Swapping side chains in a nanobody against a Streptomyces SRPBCC protein

Our target was an SRPBCC domain-containing protein from Streptomyces.

Target sequence: MAVLQLLIRLPRPMGQVWPSLSTAEGLAAWLTPVDVLQPRLDGMVTLGELGTGRVTAWDVDRIAEYTVAGGGRLRFHLEPDGESGTLLRFTLDTDDSDDSDDESATEQRWSSRFDRLTELLAE

Starting nanobody, numbered sequentially rather than by an antibody scheme: QVQLVESGGGVVQTGDSLMLSCTVSGHISNITGMGWFRQTPRKQREFVAAITVAGGNKIYGNSVKGRFTVSRDNAKNMVYLRMNSLKPEDTAVYFCAVLAGSSPNTIILTSGWYWGQGTQVTVSS

The predicted pose of the binder on its target:
């Protein structure tokens, strides 16, 4: 079951957004340092403080999903938003039994991260 | 103390159109989105459509994209859902909703919504 679902409007076409979600350099610019990213299904991925794991879905320009230690599944799904924009659906799914008061902190952290991504892509 | 009052629900036939309205009143700070969810008796509440307060961007659930249109009237604090080409699968209680938050480009689907009482839409086959 999803702990958090966000819809984010980004001011760039999907092909210009995709590198920010699918490359080590791209992710490091807004999310976290990335030591390893093998950009394919079942590739290894190390997302800094978020943990190490595998690429669990990969559809170039559309879907990147990383399942990392700590029980977290991070899914980035892109859809067109007109000719010049992208709608990003972010899903965080975790099986851990964290306290319910962590939900507000998790929402704030991810909202802040996506604010950074939005600012980066608006340049 | 926000109040959300839906209207416009009813019984219609497959292929019909219907427009739902929602009046938003009372005091709430930092509204970032307005929209509509729906619920059938055996399913979780489903996102239907939303419009962002900043920029007026419209976002739709996959099951209604191309058939439904969300809009708003800022001067009257109203949000609308025009539903075209209705199907029996659209039968549900439709809830007007507002999202309080600080991020103008992000719609949080899993929390932060204040709900109306809902209005029944029934689509006969």
């Amino acid at each position: 079951m999803a702990v958090l679902q966000l819809l984010i409007r980004l001011p760039r076409p999907m092909g210009q957004v995709w590198p920010s979600l699918s490359t080590a350099e791209g992710l490091a610019a807004w999310l976290t340092p990335v030591d390893v990213l093998q950009p394919r299904l079942d590739g290894m991925v190390t997302l800094g403080e978020l943990g190490t794991g595998r690429v669990t879905a990969w559809d170039v320009d559309r879907i990147a999903e990383y399942t990392v230690a700590g029980g977290g599944r991070l899914r980035f799904h892109l859809e067109p938003d007109g000719e010049s924009g992208t709608l990003l659906r972010f899903t965080l799914d975790t099986d851990d039994s964290d306290d319910s008061d962590d939900e507000s902190a998790t929402e704030q952290r991810w909202s802040s991260r996506f604010d950074r991504l939005t600012e980066l892509l608006a340049e | 103390q926000v109040q959300l009052v839906e209207s416009g629900g009813g019984v219609v036939q497959t292929g019909d159109s219907l427009m739902l309205s929602c009046t938003v009143s009372g005091h709430i700070s930092n509204i970032t989105g307005m929209g509509w969810f729906r619920q059938t008796p055996r399913k979780q509440r489903e996102f239907v459509a939303a419009i962002t307060v900043a920029g007026g961007n419209k976002i739709y659930g996959n099951s209604v994209k191309g058939r439904f249109t969300v809009s708003r009237d800022n001067a009257k604090n109203m949000v609308y859902l025009r539903m075209n080409s209705l199907k029996p699968e659209d039968t549900a209680v439709y809830f007007c909703a507002v999202l309080a938050g600080s991020s103008p480009n992000t719609i949080i689907l899993t929390s932060g919504w204040y709900w109306g009482q809902g209005t029944q839409v029934t689509v006969s086959s």

Every structure and binding effect I describe was predicted by computer, and none was measured at the bench.

1. We began with T106A in the binder's CDR3 loop, where Thr106 rested against Leu6 and Ile8 on a target strand. The mutant ranked far higher than the starting design and became the parent. Ala106 touched only Ile8, while binder Ile59, Asn105 and Ile108 gained contacts with target Leu7, Asp115 and Glu107, respectively. Binder Asn57 lost its hydrogen bond to target Arg9. A small nonpolar side chain probably let the loop settle better against this hydrophobic patch.

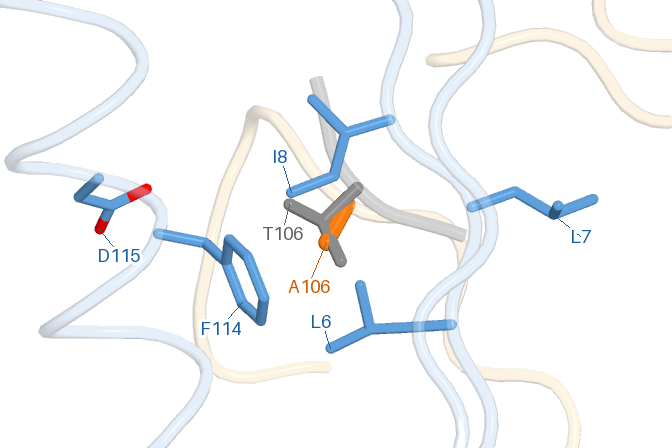
T106A, with the old side chain in gray, the new one in orange, and target residues including Leu6, Ile8 and Asp115 in blue. Dashes in these pictures mark polar contacts in a single prediction; the text goes by what most predictions agree on, which may be fewer bonds.

2. A54V/K58P changed two CDR2 residues, neither in steady contact with the target. The calculation strongly disfavored the pair. Val54 stayed clear, Pro58 grazed target Arg9, and binder Ile59 also reached Arg9, but binder Ala106 lost target Ile8. Proline may have distorted the backbone, although the two swaps were not tested separately.

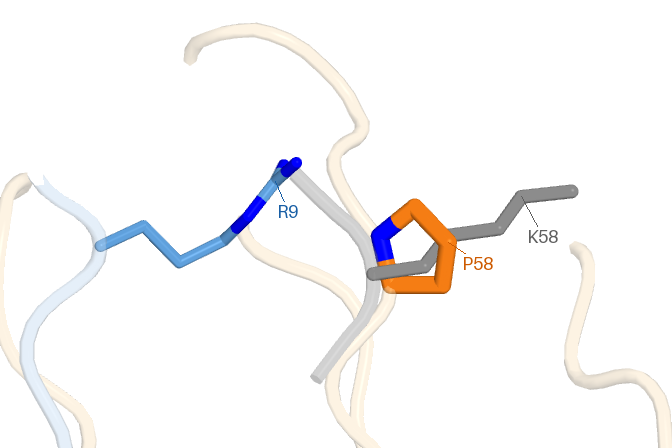
The K58P swap beside target Arg9.

3. In CDR3, G101S/S111G replaced Gly101, which had no steady partner, and the binder's Ser111, which only brushed target Glu107. This mutant ranked higher, and both swaps were carried forward. Ser101 and Gly111 each made only glancing contact with Glu107, so the contacts did not explain the gain. Relocating a flexible glycine may have suited the loop's shape, but neither swap could be credited alone.

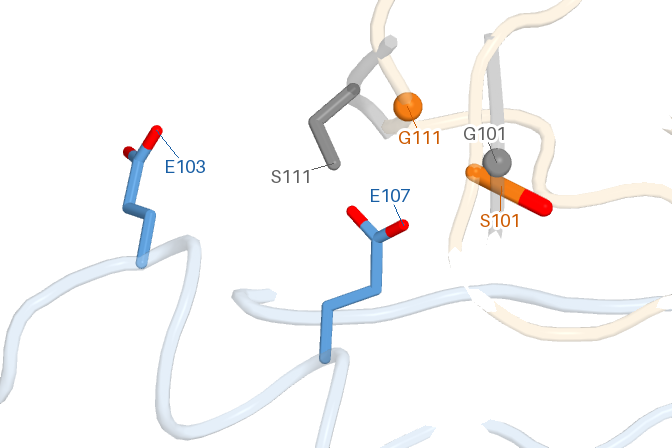
G101S and S111G with target Glu103 and Glu107.

4. Now consider T110E. In the parent, Thr110 of CDR3 lay against target Leu4 and Gln5 and hydrogen-bonded to the Gln5 backbone. Glutamate ranked far lower. It kept those contacts and even added a hydrogen bond to Gln5, so the contacts alone gave no explanation. Perhaps a long, charged side chain paid more in lost water and freedom than compact threonine did.

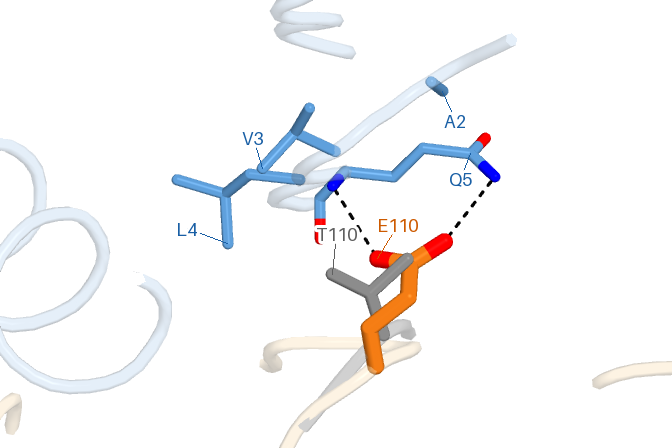
T110E alongside target Ala2, Val3, Leu4 and Gln5.

5. I59L exchanged one isomer for another in CDR2, where Ile59 leaned on target Leu7 and Leu87. The swap was disfavored by the calculation. Leu59 reached the same partners, leaving no obvious cause, though isoleucine's branch close to the backbone may have fitted this surface better.

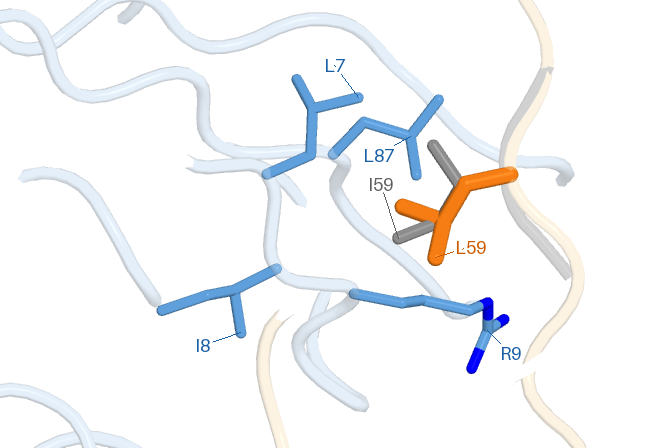
I59L with target Leu7, Ile8, Arg9 and Leu87.

6. With I108D, an acid replaced the CDR3 isoleucine that touched target Leu6 and Glu107. The mutant ranked far below the parent. Asp108 still met Leu6, but its negative charge sat close to that of Glu107. Repulsion and a poorer hydrophobic fit probably both contributed.

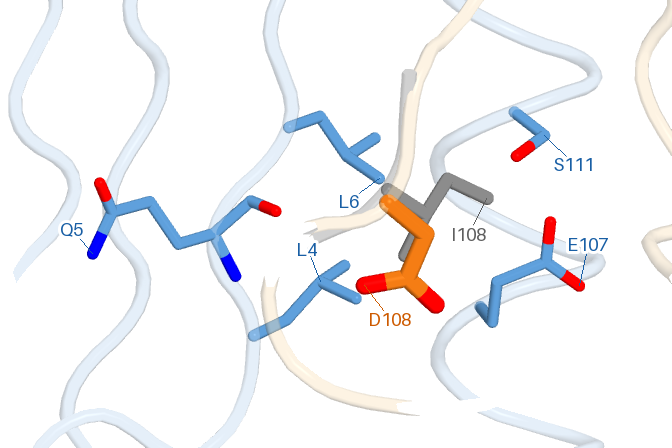
I108D among target residues including Leu4, Leu6 and Glu107.

7. T110F put an aromatic ring in place of the binder threonine that contacted target Leu4 and Gln5 and bonded to the strand's backbone. It was heavily disfavored, and the nanobody could no longer be placed reliably on the target. Phenylalanine was plausibly too bulky here, and it had no hydroxyl to offer the backbone.

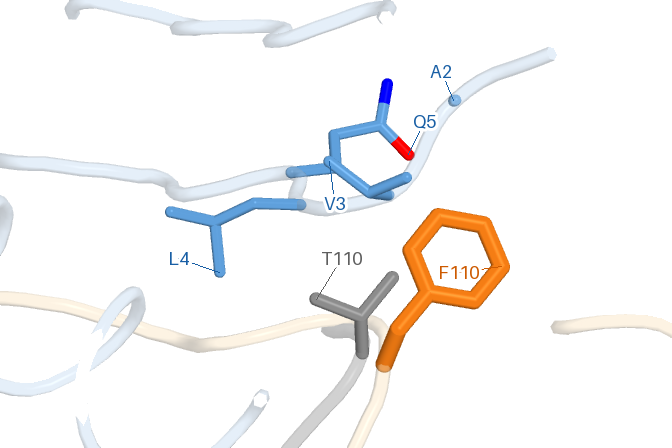
T110F with the target stretch from Ala2 to Gln5.

8. Next came S101K, at a CDR3 serine that lightly touched target Glu107. The calculation ranked it much lower. Lys101 formed a hydrogen bond to target Ser104, but binder Ala106 lost target Leu6 and Ile8, both of which it touched in this parent. The long lysine may have gained its polar contact by pulling the loop off the hydrophobic patch.

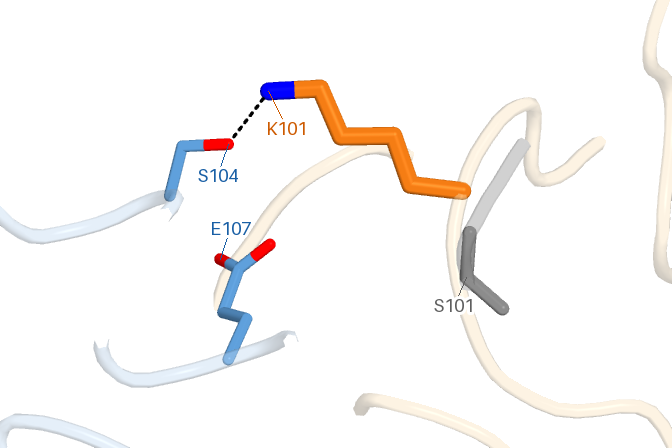
S101K near target Ser104 and Glu107.

9. T110R tried a positive charge where binder Thr110 met target Leu4 and Gln5, including the Gln5 backbone. This mutant ranked far lower and gave no trustworthy bound arrangement. Taken with glutamate and phenylalanine, arginine suggested that the site preferred threonine's compact shape and hydroxyl to a larger side chain of any charge.

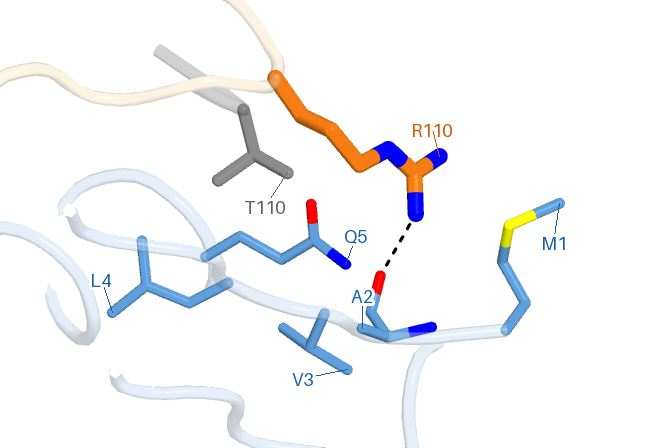
T110R with target residues Met1 through Gln5.

10. A106Q/L109A enlarged one CDR3 residue and trimmed another. Ala106 sat against target Leu6 and Ile8, while Leu109 covered target Gln5 and Leu7 and paired with Gln5 through a backbone hydrogen bond. The combination was strongly disfavored, with a complex too uncertain to read contacts from. Glutamine may have crowded a spot where alanine had already outranked threonine, or shortening Leu109 may have removed needed packing.

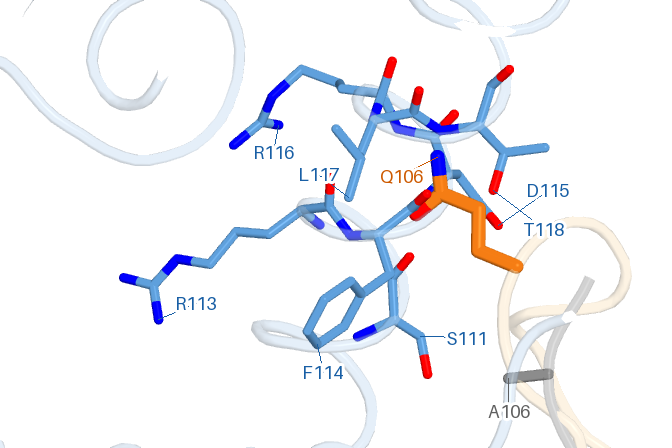
A106Q, overlaid on the parent's pose, with target residues including Phe114, Asp115 and Thr118.

11. Back in CDR2, G55I added a branched side chain at a glycine with no steady target contact. The calculation favored it, and this mutant became the parent. Ile55 made no lasting contact either, so the interface offered no explanation. An indirect effect on the conformation of CDR2 was one possibility.

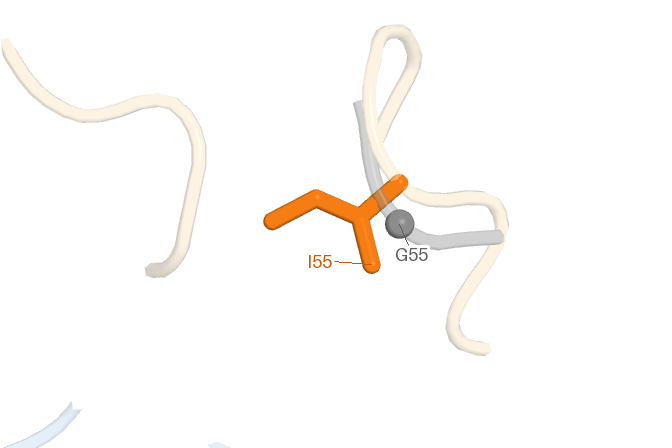
G55I, with no target residue near enough to be drawn.

12. I59V/L109Q altered two binder residues that shared target Leu7. In this parent, Ile59 also touched target Ile8 and Leu87, while Leu109 lay over target Gln5 and bonded to its backbone. The mutant ranked far lower, and no dependable binding geometry emerged. A shorter valine and a polar glutamine probably thinned the hydrophobic cover around Leu7, though their shares could not be separated.

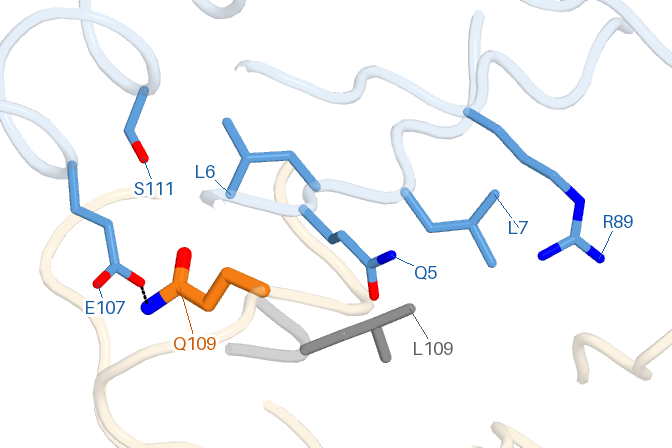
L109Q with target residues including Gln5, Leu7 and Arg89.

13. T110P brought proline to the spot where binder Thr110 nestled against target Leu4 and Gln5 and bonded to the Gln5 backbone. The calculation disfavored it by a wide margin. Pro110 merely grazed target Val3, binder Ser102 lost its hydrogen bonds to target Glu107, and binder Ser103 left target Ser111. A salt bridge gained between binder Lys65 and target Glu79 did not compensate. Compactness was apparently not enough, since proline lacks both the hydroxyl and a backbone NH, and its ring may have bent the loop.

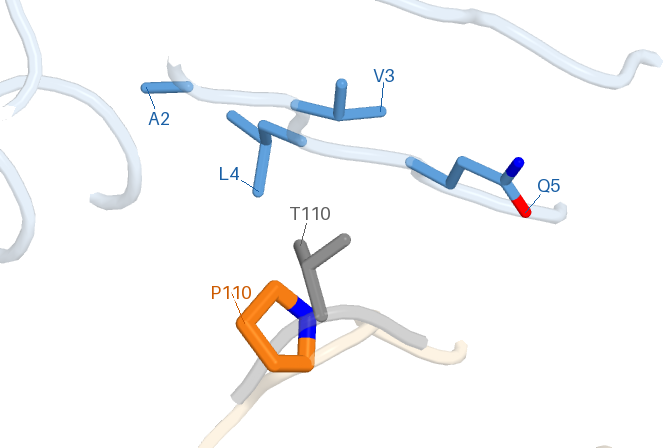
T110P beside target Ala2, Val3, Leu4 and Gln5.

14. N57Y/S102T spanned two loops. Asn57 in CDR2 rested on target Arg9, and Ser102 in CDR3 hydrogen-bonded to Glu107 on a target helix. Together the swaps ranked lower than the parent. Tyr57 stayed on Arg9 and binder Thr110 gained backbone pairing with target Gln5, but Thr102 gave up Glu107 and only skimmed target Gln108. Losing those bonds to the helix was a plausible cause, though the tyrosine could also have contributed.

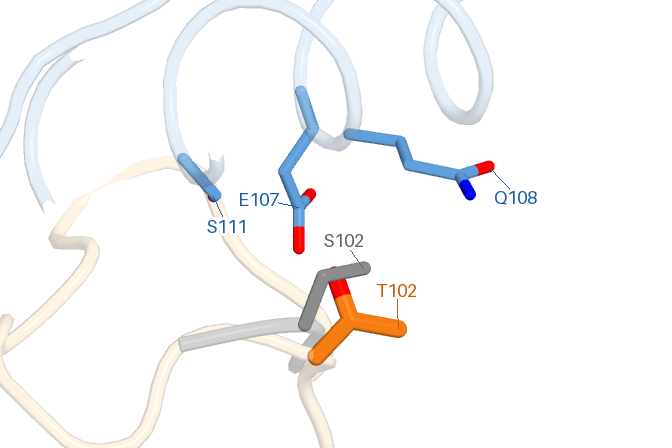
S102T with target Glu107, Gln108 and Ser111.

15. I108M offered a longer, still nonpolar side chain where binder Ile108 contacted target Leu6 and Glu107. It ranked much lower. Met108 kept both partners and added target Leu4, and binder Thr110 reached target Val3, so lost contacts were not the explanation. As with aspartate, giving up isoleucine's stiff, branched shape may have made this stretch a poorer partner for the target strand.

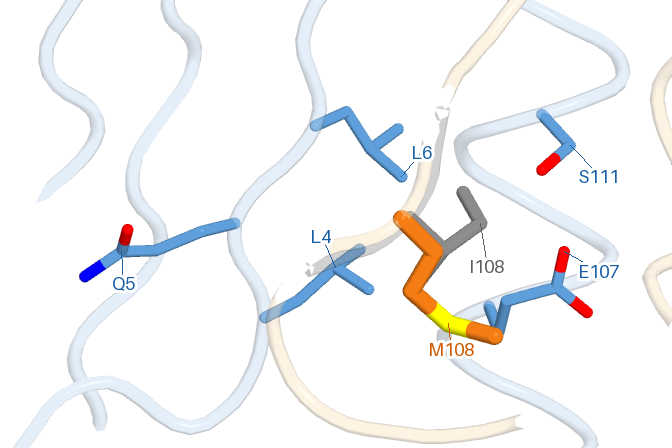
I108M with nearby target residues, including Leu4, Leu6 and Glu107.

16. S103A/L109F changed two CDR3 residues. Ser103 touched target Ser111 and hydrogen-bonded to target Asp115, while Leu109 lay across target Gln5 and Leu7. The pair was strongly disfavored by the calculation. Ala103 lost the hydrogen bond and scarcely reached Ser111. Phe109 kept leucine's contacts and added target Leu6, but binder Phe47, Ile59 and Asn105 lost contact with target Leu7, Leu87 and Thr118, respectively. The ring may have wedged the surfaces apart, or the missing hydroxyl may have loosened the loop.

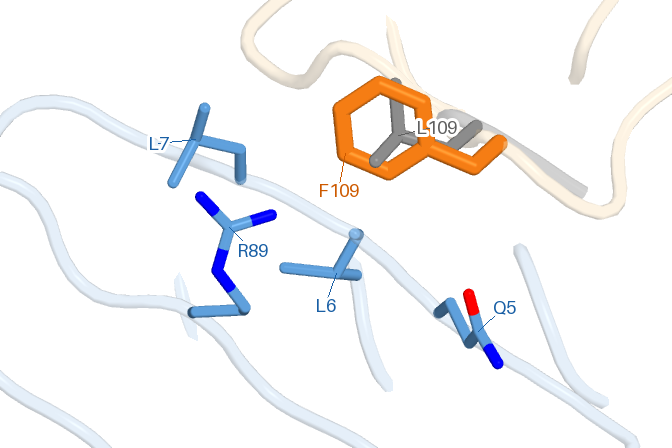
L109F with target Gln5, Leu6, Leu7 and Arg89.

The best design overall was therefore mutant 11, carrying G55I/G101S/T106A/S111G. It ranked far higher than the starting nanobody, and its interface was predicted with confidence.

Final sequence: QVQLVESGGGVVQTGDSLMLSCTVSGHISNITGMGWFRQTPRKQREFVAAITVAIGNKIYGNSVKGRFTVSRDNAKNMVYLRMNSLKPEDTAVYFCAVLASSSPNAIILTGGWYWGQGTQVTVSS

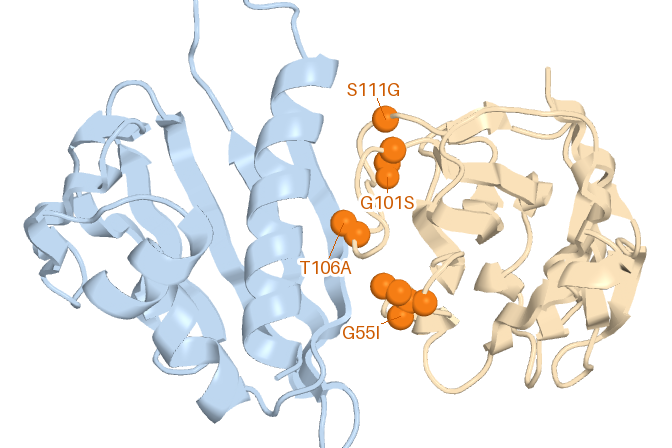
The whole final complex, with the target in pale blue, the binder in pale orange, and side chains that differ from the start as orange spheres.

So what did this target want from a binder? The predictions favored a CDR3 running along the target's N-terminal strand, with the backbones of binder Ile107 and Leu109 bonded to target Leu7 and Gln5. Along that stretch they preferred a small alanine at binder position 106 against target Leu6 and Ile8, a branched, hydrophobic isoleucine at 108, and a compact, hydroxyl-bearing threonine at 110. Leucine was retained at 109, although its replacements were tested only alongside other swaps.

Around this core, the favored design covered target Leu7 with binder Leu109, Ile59 and framework Phe47, and set binder Asn57 against target Arg9. It met the helix with small polar side chains, binder Ser102 bonding to target Glu107, and binder Ser103 and Asn105 to target Asp115. The predictions also favored binder Ile55 and the Ser101/Gly111 pair, for reasons the contacts left open.

On the binder, they argued against a large, charged or proline residue at 110, aspartate or methionine at 108, lysine at 101, and even leucine at 59. Several mutants gained contacts and still ranked far lower, so the predictions appeared to favor a close fit along the strand over side chains that simply reached further.